Substitutions in a minibinder against Hcp

The target was Hcp, the type VI secretion system tube protein of Gammaproteobacteria.

Target sequence: MADAFLKIGDVKGECSDHEYKEWIEVLSWSWGAHQLGTAGHGTGLGASKVSMNDFSFTMHFCSASPELLLSCCSGHHYPEAKLVMRKPTGKDGGQQKFLEFTFKDVIVSSYQTGGAGEDLPVESLSLNFTSMQQEYFTQDQKGATKSAGKSGWDVKTNKKL

Starting binder sequence: GEEEERDRAFRARLARAFRVFLAWLKKVPGRPMKRRFFKAALRFVRRELKKVRDKRAARRMWRELERQFREMFQ

Folding the sequences together gives this model.
């Protein structure tokens, strides 16, 4: 199973991993973008502006929770947030980054807390941003991490990064 | 003036945010975790209060938040 780690500005989470110490441990996440399909509307002229969803994620209650809640309520801006996905390499218990998202000009746009029974609540949050970049990584023949593709979009200007 | 109005609005927004935080804190199980989370919230507010122009008002707000912490955990 792949690990997911999130850094939002200087927010201190509880991750103890040696590479991602004090990052936020992410349970699940989702992000997407969509474009109005012009083929079904019979025009084919003029492009619509892409619609990008906020970045959504879940986490357990942790030391980051108080700041993120207060940030949502107060509209605090962070310069950057970064999501890293890492997977086992299948050798000697090593792990390798395979996906990275970078978001700029970030606010916490929603904060929801849910719980059942005596377990710590699971929290659902979303991040709004002005631009994003994603990067995919592979492992070369010698096991070194290698960038395999990068793309990004500036939502404010509606242009490729 | 306009700067004074913005400063007061910022302080008011922080105060409202903290009241929301206190309601949220009721969901946190156990006194040790509540205490830890309250301290994290105080650290955030302390940083935000450095942006306040009316330093006397910022100090009053900080003292009140510290009083609430002591009342809850002492």
């Amino acid at each position: 199973m792949a690990d997911a780690f999130l850094k939002i500005g200087d927010v201190k989470g509880e991750c103890s991993d040696h590479e991602y110490k004090e990052w936020i441990e992410v349970l699940s996440w989702s992000w997407g973008a969509h474009q109005l399909g012009t083929a079904g509307h019979g025009t084919g002229l003029g492009a619509s502006k892409v619609s990008m969803n906020d970045f959504s994620f879940t986490m357990h209650f942790c030391s980051a929770s108080p700041e993120l809640l207060l940030s949502c309520c107060s509209g605090h801006h962070y310069p950057e947030a970064k999501l890293v996905m890492r997977k086992p390499t299948g050798k000697d218990g090593g792990q390798q980054k395979f996906l990275e998202f970078t978001f700029k000009d970030v606010i916490v746009s929603s904060y929801q807390t849910g719980g059942a029974g005596e377990d710590l609540p699971v929290e659902s949050l979303s991040l709004n941003f002005t631009s994003m970049q994603q990067e995919y990584f592979t492992q070369d023949q010698k096991g070194a991490t290698k960038s395999a593709g990068k793309s990004g979009w500036d939502v404010k200007t509606n242009k490729k990064l | 003036g306009e700067e004074e109005e913005r400063d007061r609005a910022f302080r008011a927004r922080l105060a409202r945010a903290f009241r929301v935080f206190l309601a949220w804190l009721k969901k946190v199980p156990g006194r040790p975790m509540k205490r830890r989370f309250f301290k994290a919230a105080l650290r955030f507010v302390r940083r935000e209060l450095k942006k306040v122009r009316d330093k006397r008002a910022a100090r009053r707000m900080w003292r009140e938040l510290e009083r609430q912490f002591r009342e809850m955990f002492q």

All structures and changes in binding described here were predicted by computation, not measured.

1. Arg36Tyr replaced an arginine in the binder's second helix that formed a salt bridge with target Glu14. Predicted outcome: a large loss of affinity. The variant could not be placed reliably on Hcp, possibly because neutral tyrosine could not supply the charge pairing. The starting design remained the current lead.

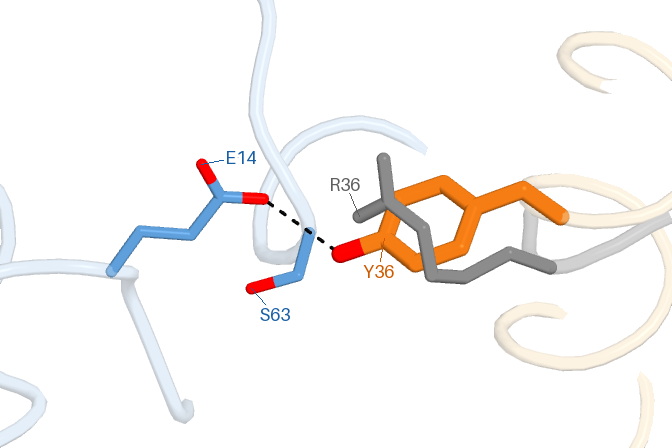
Arg36Tyr beside target Glu14 and Ser63, with the old side chain in gray, the new one in orange and target residues in blue. Dashes in these pictures mark polar contacts in a single prediction; the text goes by what most predictions agree on, which may be fewer bonds.

2. Pro32Glu changed a second-helix proline that had no lasting contact with the target. In summary, the prediction was a large improvement. Glu32 made no lasting contact either, so contacts did not explain the gain, though removing proline may have steadied the helix. This variant became the current lead.

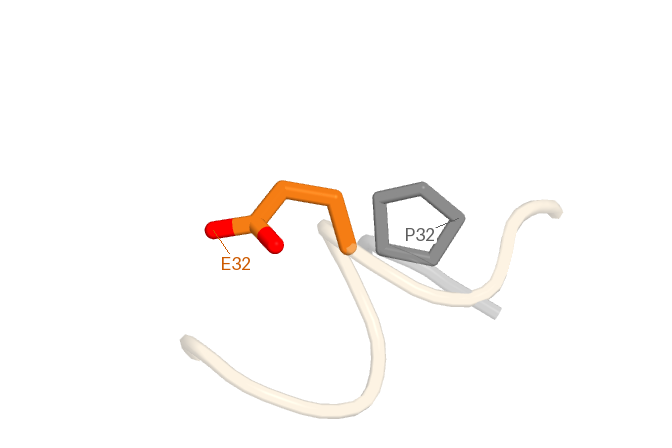
Pro32Glu, with no target residue near enough to be drawn.

3. Val28Ile enlarged a binder loop residue that rested against target Phe61. If edited this way, the binder was expected to bind much less strongly. Ile28 still met Phe61 and binder Ala17 gained target Ser74, but binder Phe21 lost target Leu69, and binder Trp24 lost its hydrogen bonds to target Thr113 and Glu123. The added bulk may have nudged the first helix out of position. Val28 was kept.

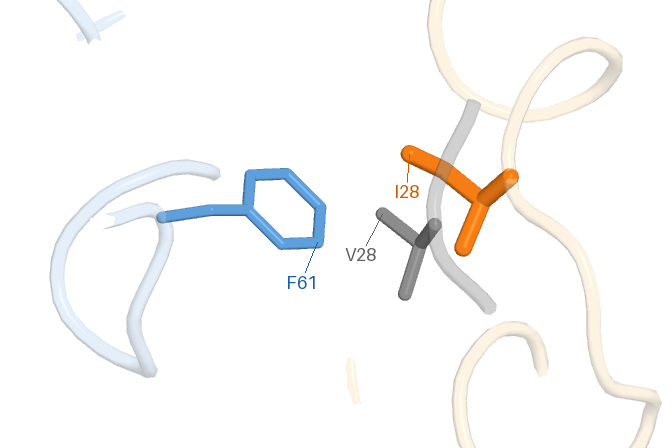
Val28Ile beside target Phe61.

4. Met33Tyr replaced a second-helix methionine that lay against target Leu120. When it was put into the binder, predicted affinity fell sharply. No dependable binding arrangement emerged, suggesting that a rigid ring could not fit where the flexible methionine had. The current lead was unchanged.

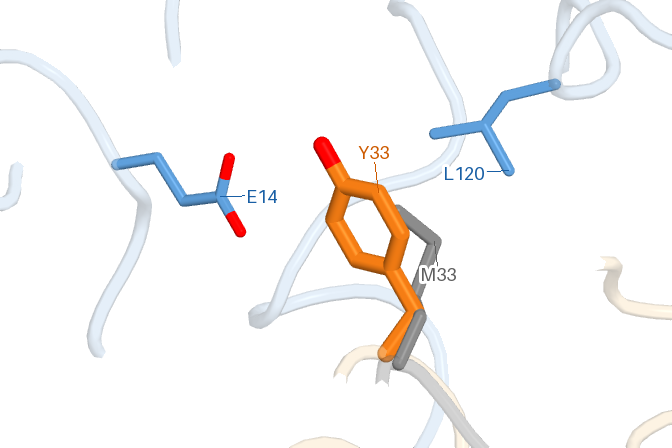
Met33Tyr with target Glu14 and Leu120.

5. Lys27Leu changed a first-helix lysine that only grazed target Phe61 and Thr113. After this substitution, the binder was predicted to bind tighter. Leu27 settled against Thr113, binder Ala17 gained target Ser74, and binder Phe37 lost target Ser63. A compact nonpolar side chain probably suited this surface better than a long charged one. Leu27 joined Glu32 in the current lead.

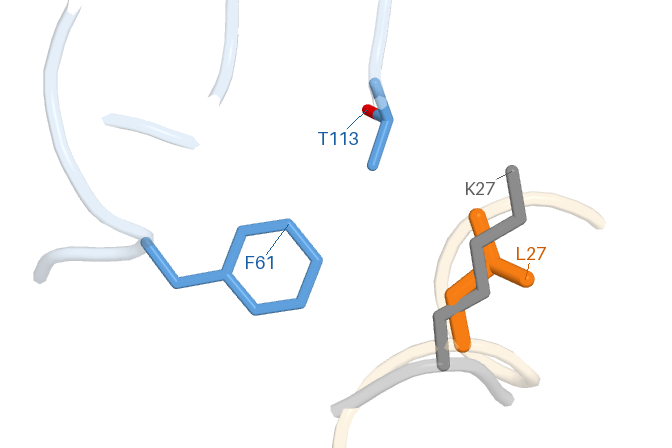
Lys27Leu with target Phe61 and Thr113.

6. Phe44Asp removed a second-helix ring that contacted target Glu67, Leu70 and His76. Predicted outcome: a large loss of affinity. The modelled complex was too uncertain to assign contacts. Losing the ring's packing was the likely cause, perhaps compounded by placing a negative charge near Glu67. The substitution was dropped.

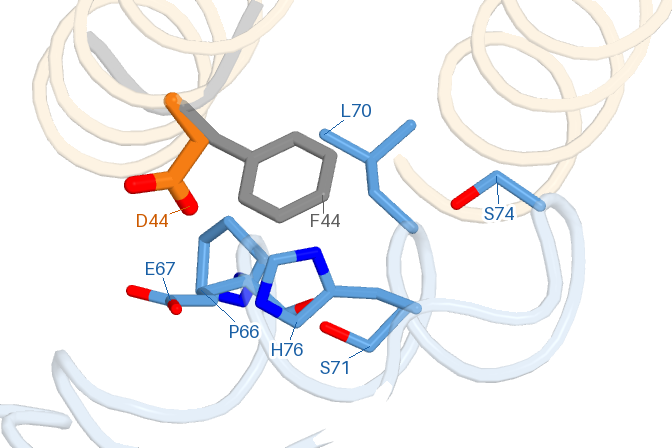
Phe44Asp laid onto the earlier design's pose, with target residues including Glu67, Leu70 and His76.

7. Trp24Phe altered a first-helix tryptophan that touched target Phe61, Ser65, Pro66 and Leu69 and hydrogen-bonded to target Thr113 and Glu123. The computed result was a major setback. Phe24 contacted target Phe61, Leu69 and Tyr111 but made neither hydrogen bond. The site appeared to need tryptophan's broad ring and its NH donor, so Trp24 stayed.

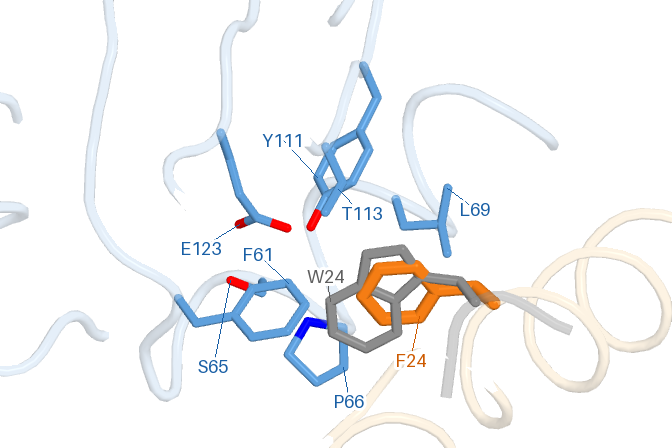
Trp24Phe among target Phe61, Ser65, Pro66, Leu69, Tyr111, Thr113 and Glu123.

8. Phe44Met put a flexible side chain in place of the binder ring lying on target Glu67, Leu70 and His76. So edited, the binder was expected to bind far less strongly. It found no well-defined position on Hcp. Hydrophobicity alone seemed insufficient without the flat shape of the ring, and Phe44 was retained.

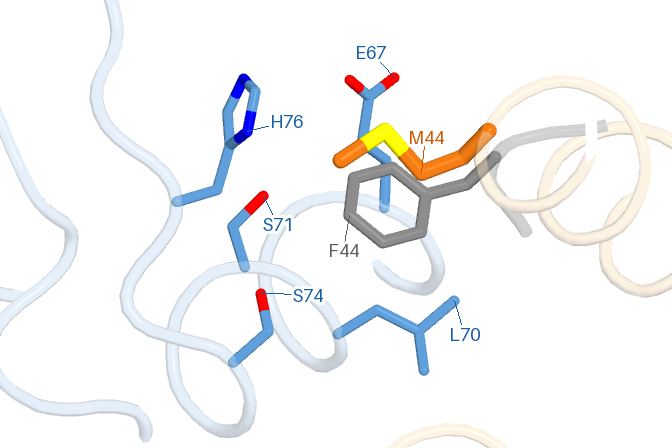
Phe44Met near target Glu67, Leu70 and His76.

9. Glu48Phe replaced a second-helix glutamate that hydrogen-bonded to target His76. With it in the binder, computed affinity dropped steeply. No trustworthy complex was obtained. Phenylalanine could not make the hydrogen bond and may also have been too bulky here. The current lead stood.

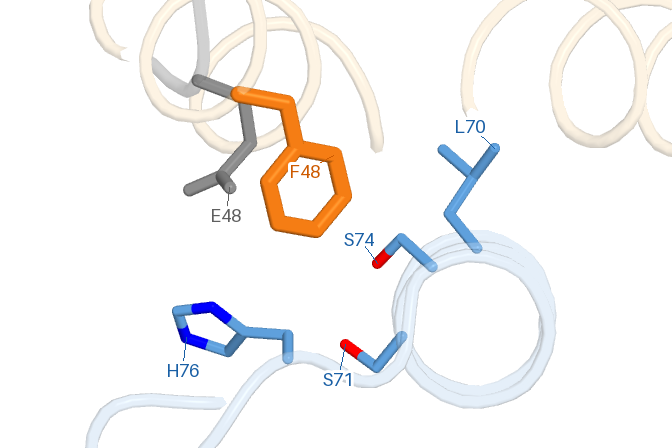
Glu48Phe near target Leu70, Ser71, Ser74 and His76.

10. Phe44Tyr added a hydroxyl to the binder ring that met target Glu67, Leu70 and His76. After this substitution, the binder was predicted to bind much more loosely. Tyr44 kept Glu67 and Leu70 and hydrogen-bonded to target Ser74, but lost His76. Binder Phe37 regained target Ser63, while binder Ala17 lost Ser74. Accommodating the hydroxyl may have displaced the ring at a cost the new bond did not repay. The variant was set aside.

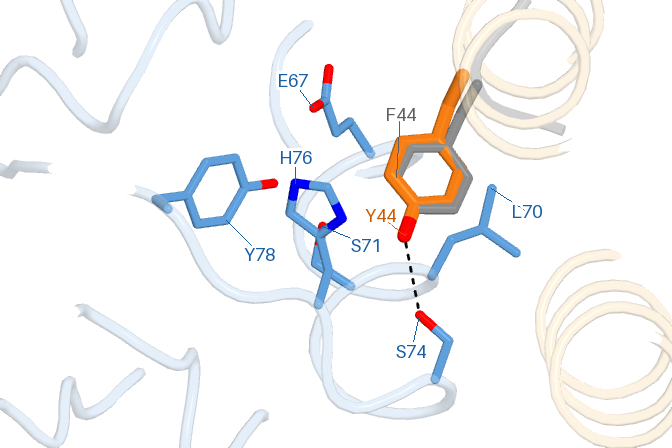
Phe44Tyr with target Glu67, Leu70, Ser74, His76 and Tyr78.

11. Phe44Ala cut the same binder side chain, which spanned target Glu67, Leu70 and His76, down to a methyl group. Predicted outcome: a large loss of affinity. The binder's placement became uncertain. Together with the aspartate, methionine and tyrosine variants, this suggested a site closely fitted to an unmodified phenyl ring. Phe44 again stayed.

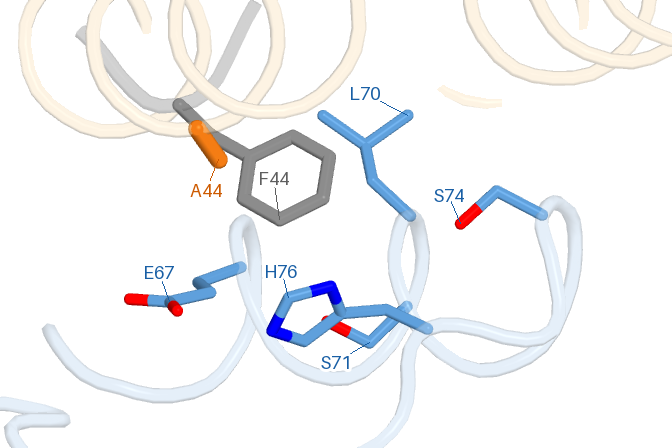
Phe44Ala near target Glu67, Leu70 and His76.

12. Glu48Val exchanged the binder's hydrogen-bond partner for target His76 for a small nonpolar residue. In summary, a setback was predicted. Val48 touched His76 without bonding to it. Binder Phe18 and Phe37 gained target Leu70 and Ser63, respectively, and binder Pro29 lost target Phe61. As with phenylalanine at this position, losing the polar interaction probably hurt, although the smaller valine was better tolerated. Glu48 was kept.

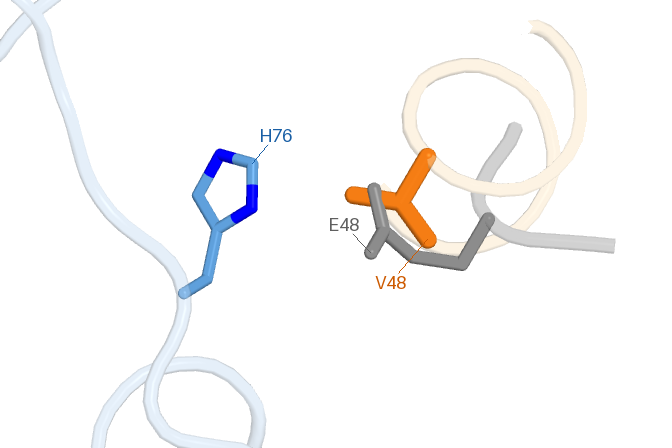
Glu48Val beside target His76.

13. Val20Met lengthened a first-helix side chain that sat against target Cys73. If given this substitution, the binder was expected to bind less strongly. Met20 still touched Cys73, so the contacts offered no explanation, though holding a more flexible chain in place may have carried a cost. The current lead was unchanged.

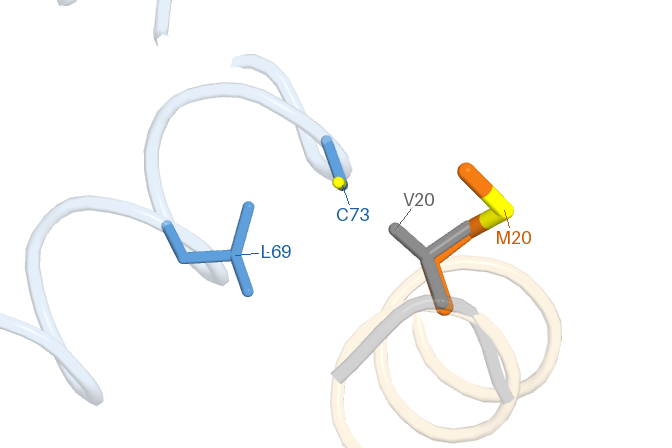
Val20Met with target Leu69 and Cys73.

14. Phe37Trp enlarged a second-helix ring nestled against target Phe61, Cys62 and Pro66. When it was introduced, predicted affinity fell a long way. The variant had no reliable binding mode, perhaps because the double ring crowded a space suited to a single one. Phe37 was retained.

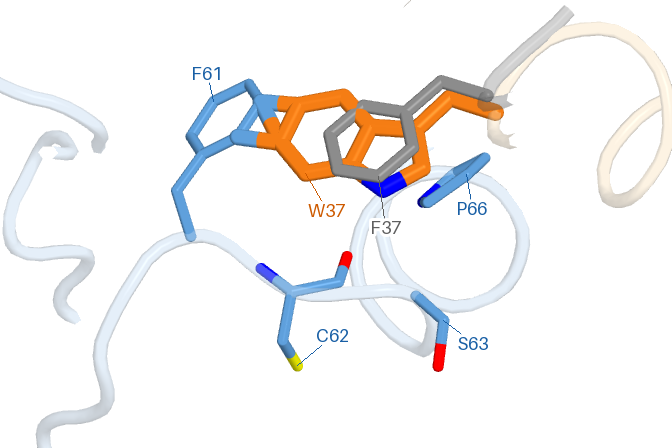
Phe37Trp among target Phe61, Cys62, Ser63 and Pro66.

15. Phe21Trp enlarged a first-helix ring that covered Pro66, Leu69 and Leu70 on the target's helix. After this change, the binder was modelled as binding far more loosely. Its position on Hcp could not be established. Tryptophan probably overfilled the gap between the binder and target helices, and it was not carried forward.

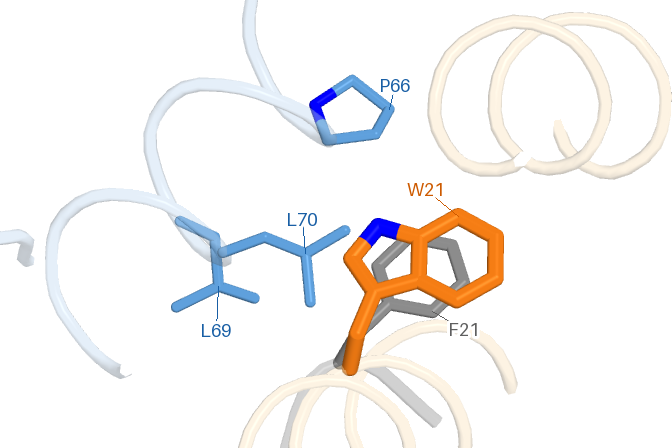
Phe21Trp with target Pro66, Leu69 and Leu70.

16. Phe18Met replaced a first-helix residue that only brushed target Leu70. Predicted outcome: a loss of affinity. Met18 made fuller contact with Leu70, but binder Ala17 lost target Ser74. The ring may have helped support the binder's own helices, a role that target contacts would not reveal. Phe18 stayed.

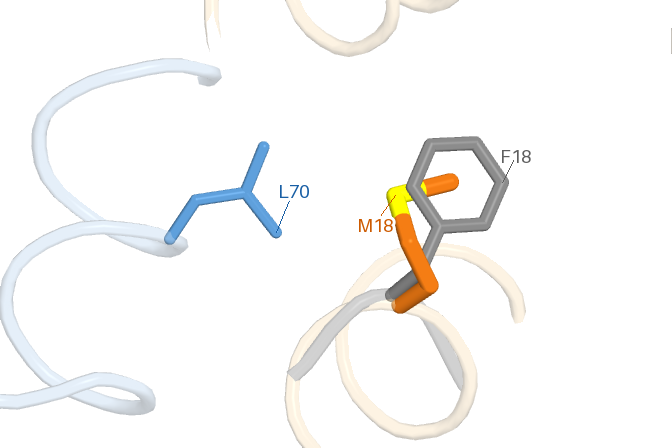
Phe18Met beside target Leu70.

17. Ala40Ile added bulk to a second-helix alanine that touched target Pro66. The computed result was an improvement. Ile40 kept Pro66 and also reached target Ser63, while binder Pro29 lost target Phe61. The branched side chain probably filled space that alanine had left empty. This variant became the current lead.

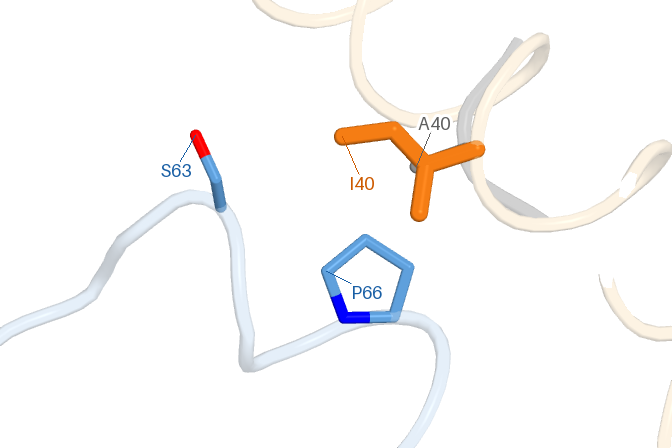
Ala40Ile with target Ser63 and Pro66.

The best design overall carried Pro32Glu, Lys27Leu and Ala40Ile. It was predicted to bind far better than the starting design, and its interface was modelled with confidence.

Final binder sequence: GEEEERDRAFRARLARAFRVFLAWLKLVPGREMKRRFFKIALRFVRRELKKVRDKRAARRMWRELERQFREMFQ

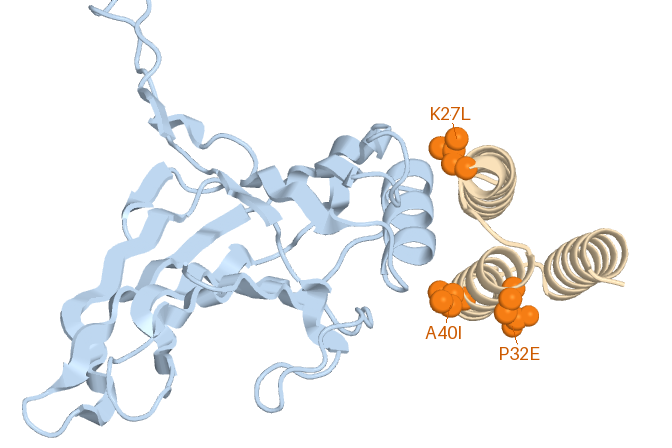
The whole final complex, with the target in pale blue, the binder in pale orange and the side chains that differ from the start as orange spheres.

The predictions favored a binder that laid closely fitted nonpolar side chains over the target surface from Phe61 to His76. Binder Phe21, Trp24, Phe37 and Phe44 carried this interface, with Trp24 also hydrogen-bonding to target Thr113 and Glu123. Around them, the preferred binder residues were valine at 20 and 28, flexible methionine at 33, leucine at 27 and isoleucine at 40. Glutamate was strongly preferred to proline at 32, despite having no stable target contact.

The predictions also favored keeping polar partners: binder Arg36 for target Glu14, and binder Glu48 for target His76. Binder Arg47 paired with target Glu67, and binder Arg13 bonded to the backbone of target Ser74, although neither arginine was varied. The changes to avoid, by these predictions, were resizing the central aromatic residues, adding a hydroxyl to Phe44, trading Phe18 for methionine, adding bulk at 20, 28 or 33, and giving up a salt bridge or hydrogen bond for a more hydrophobic side chain.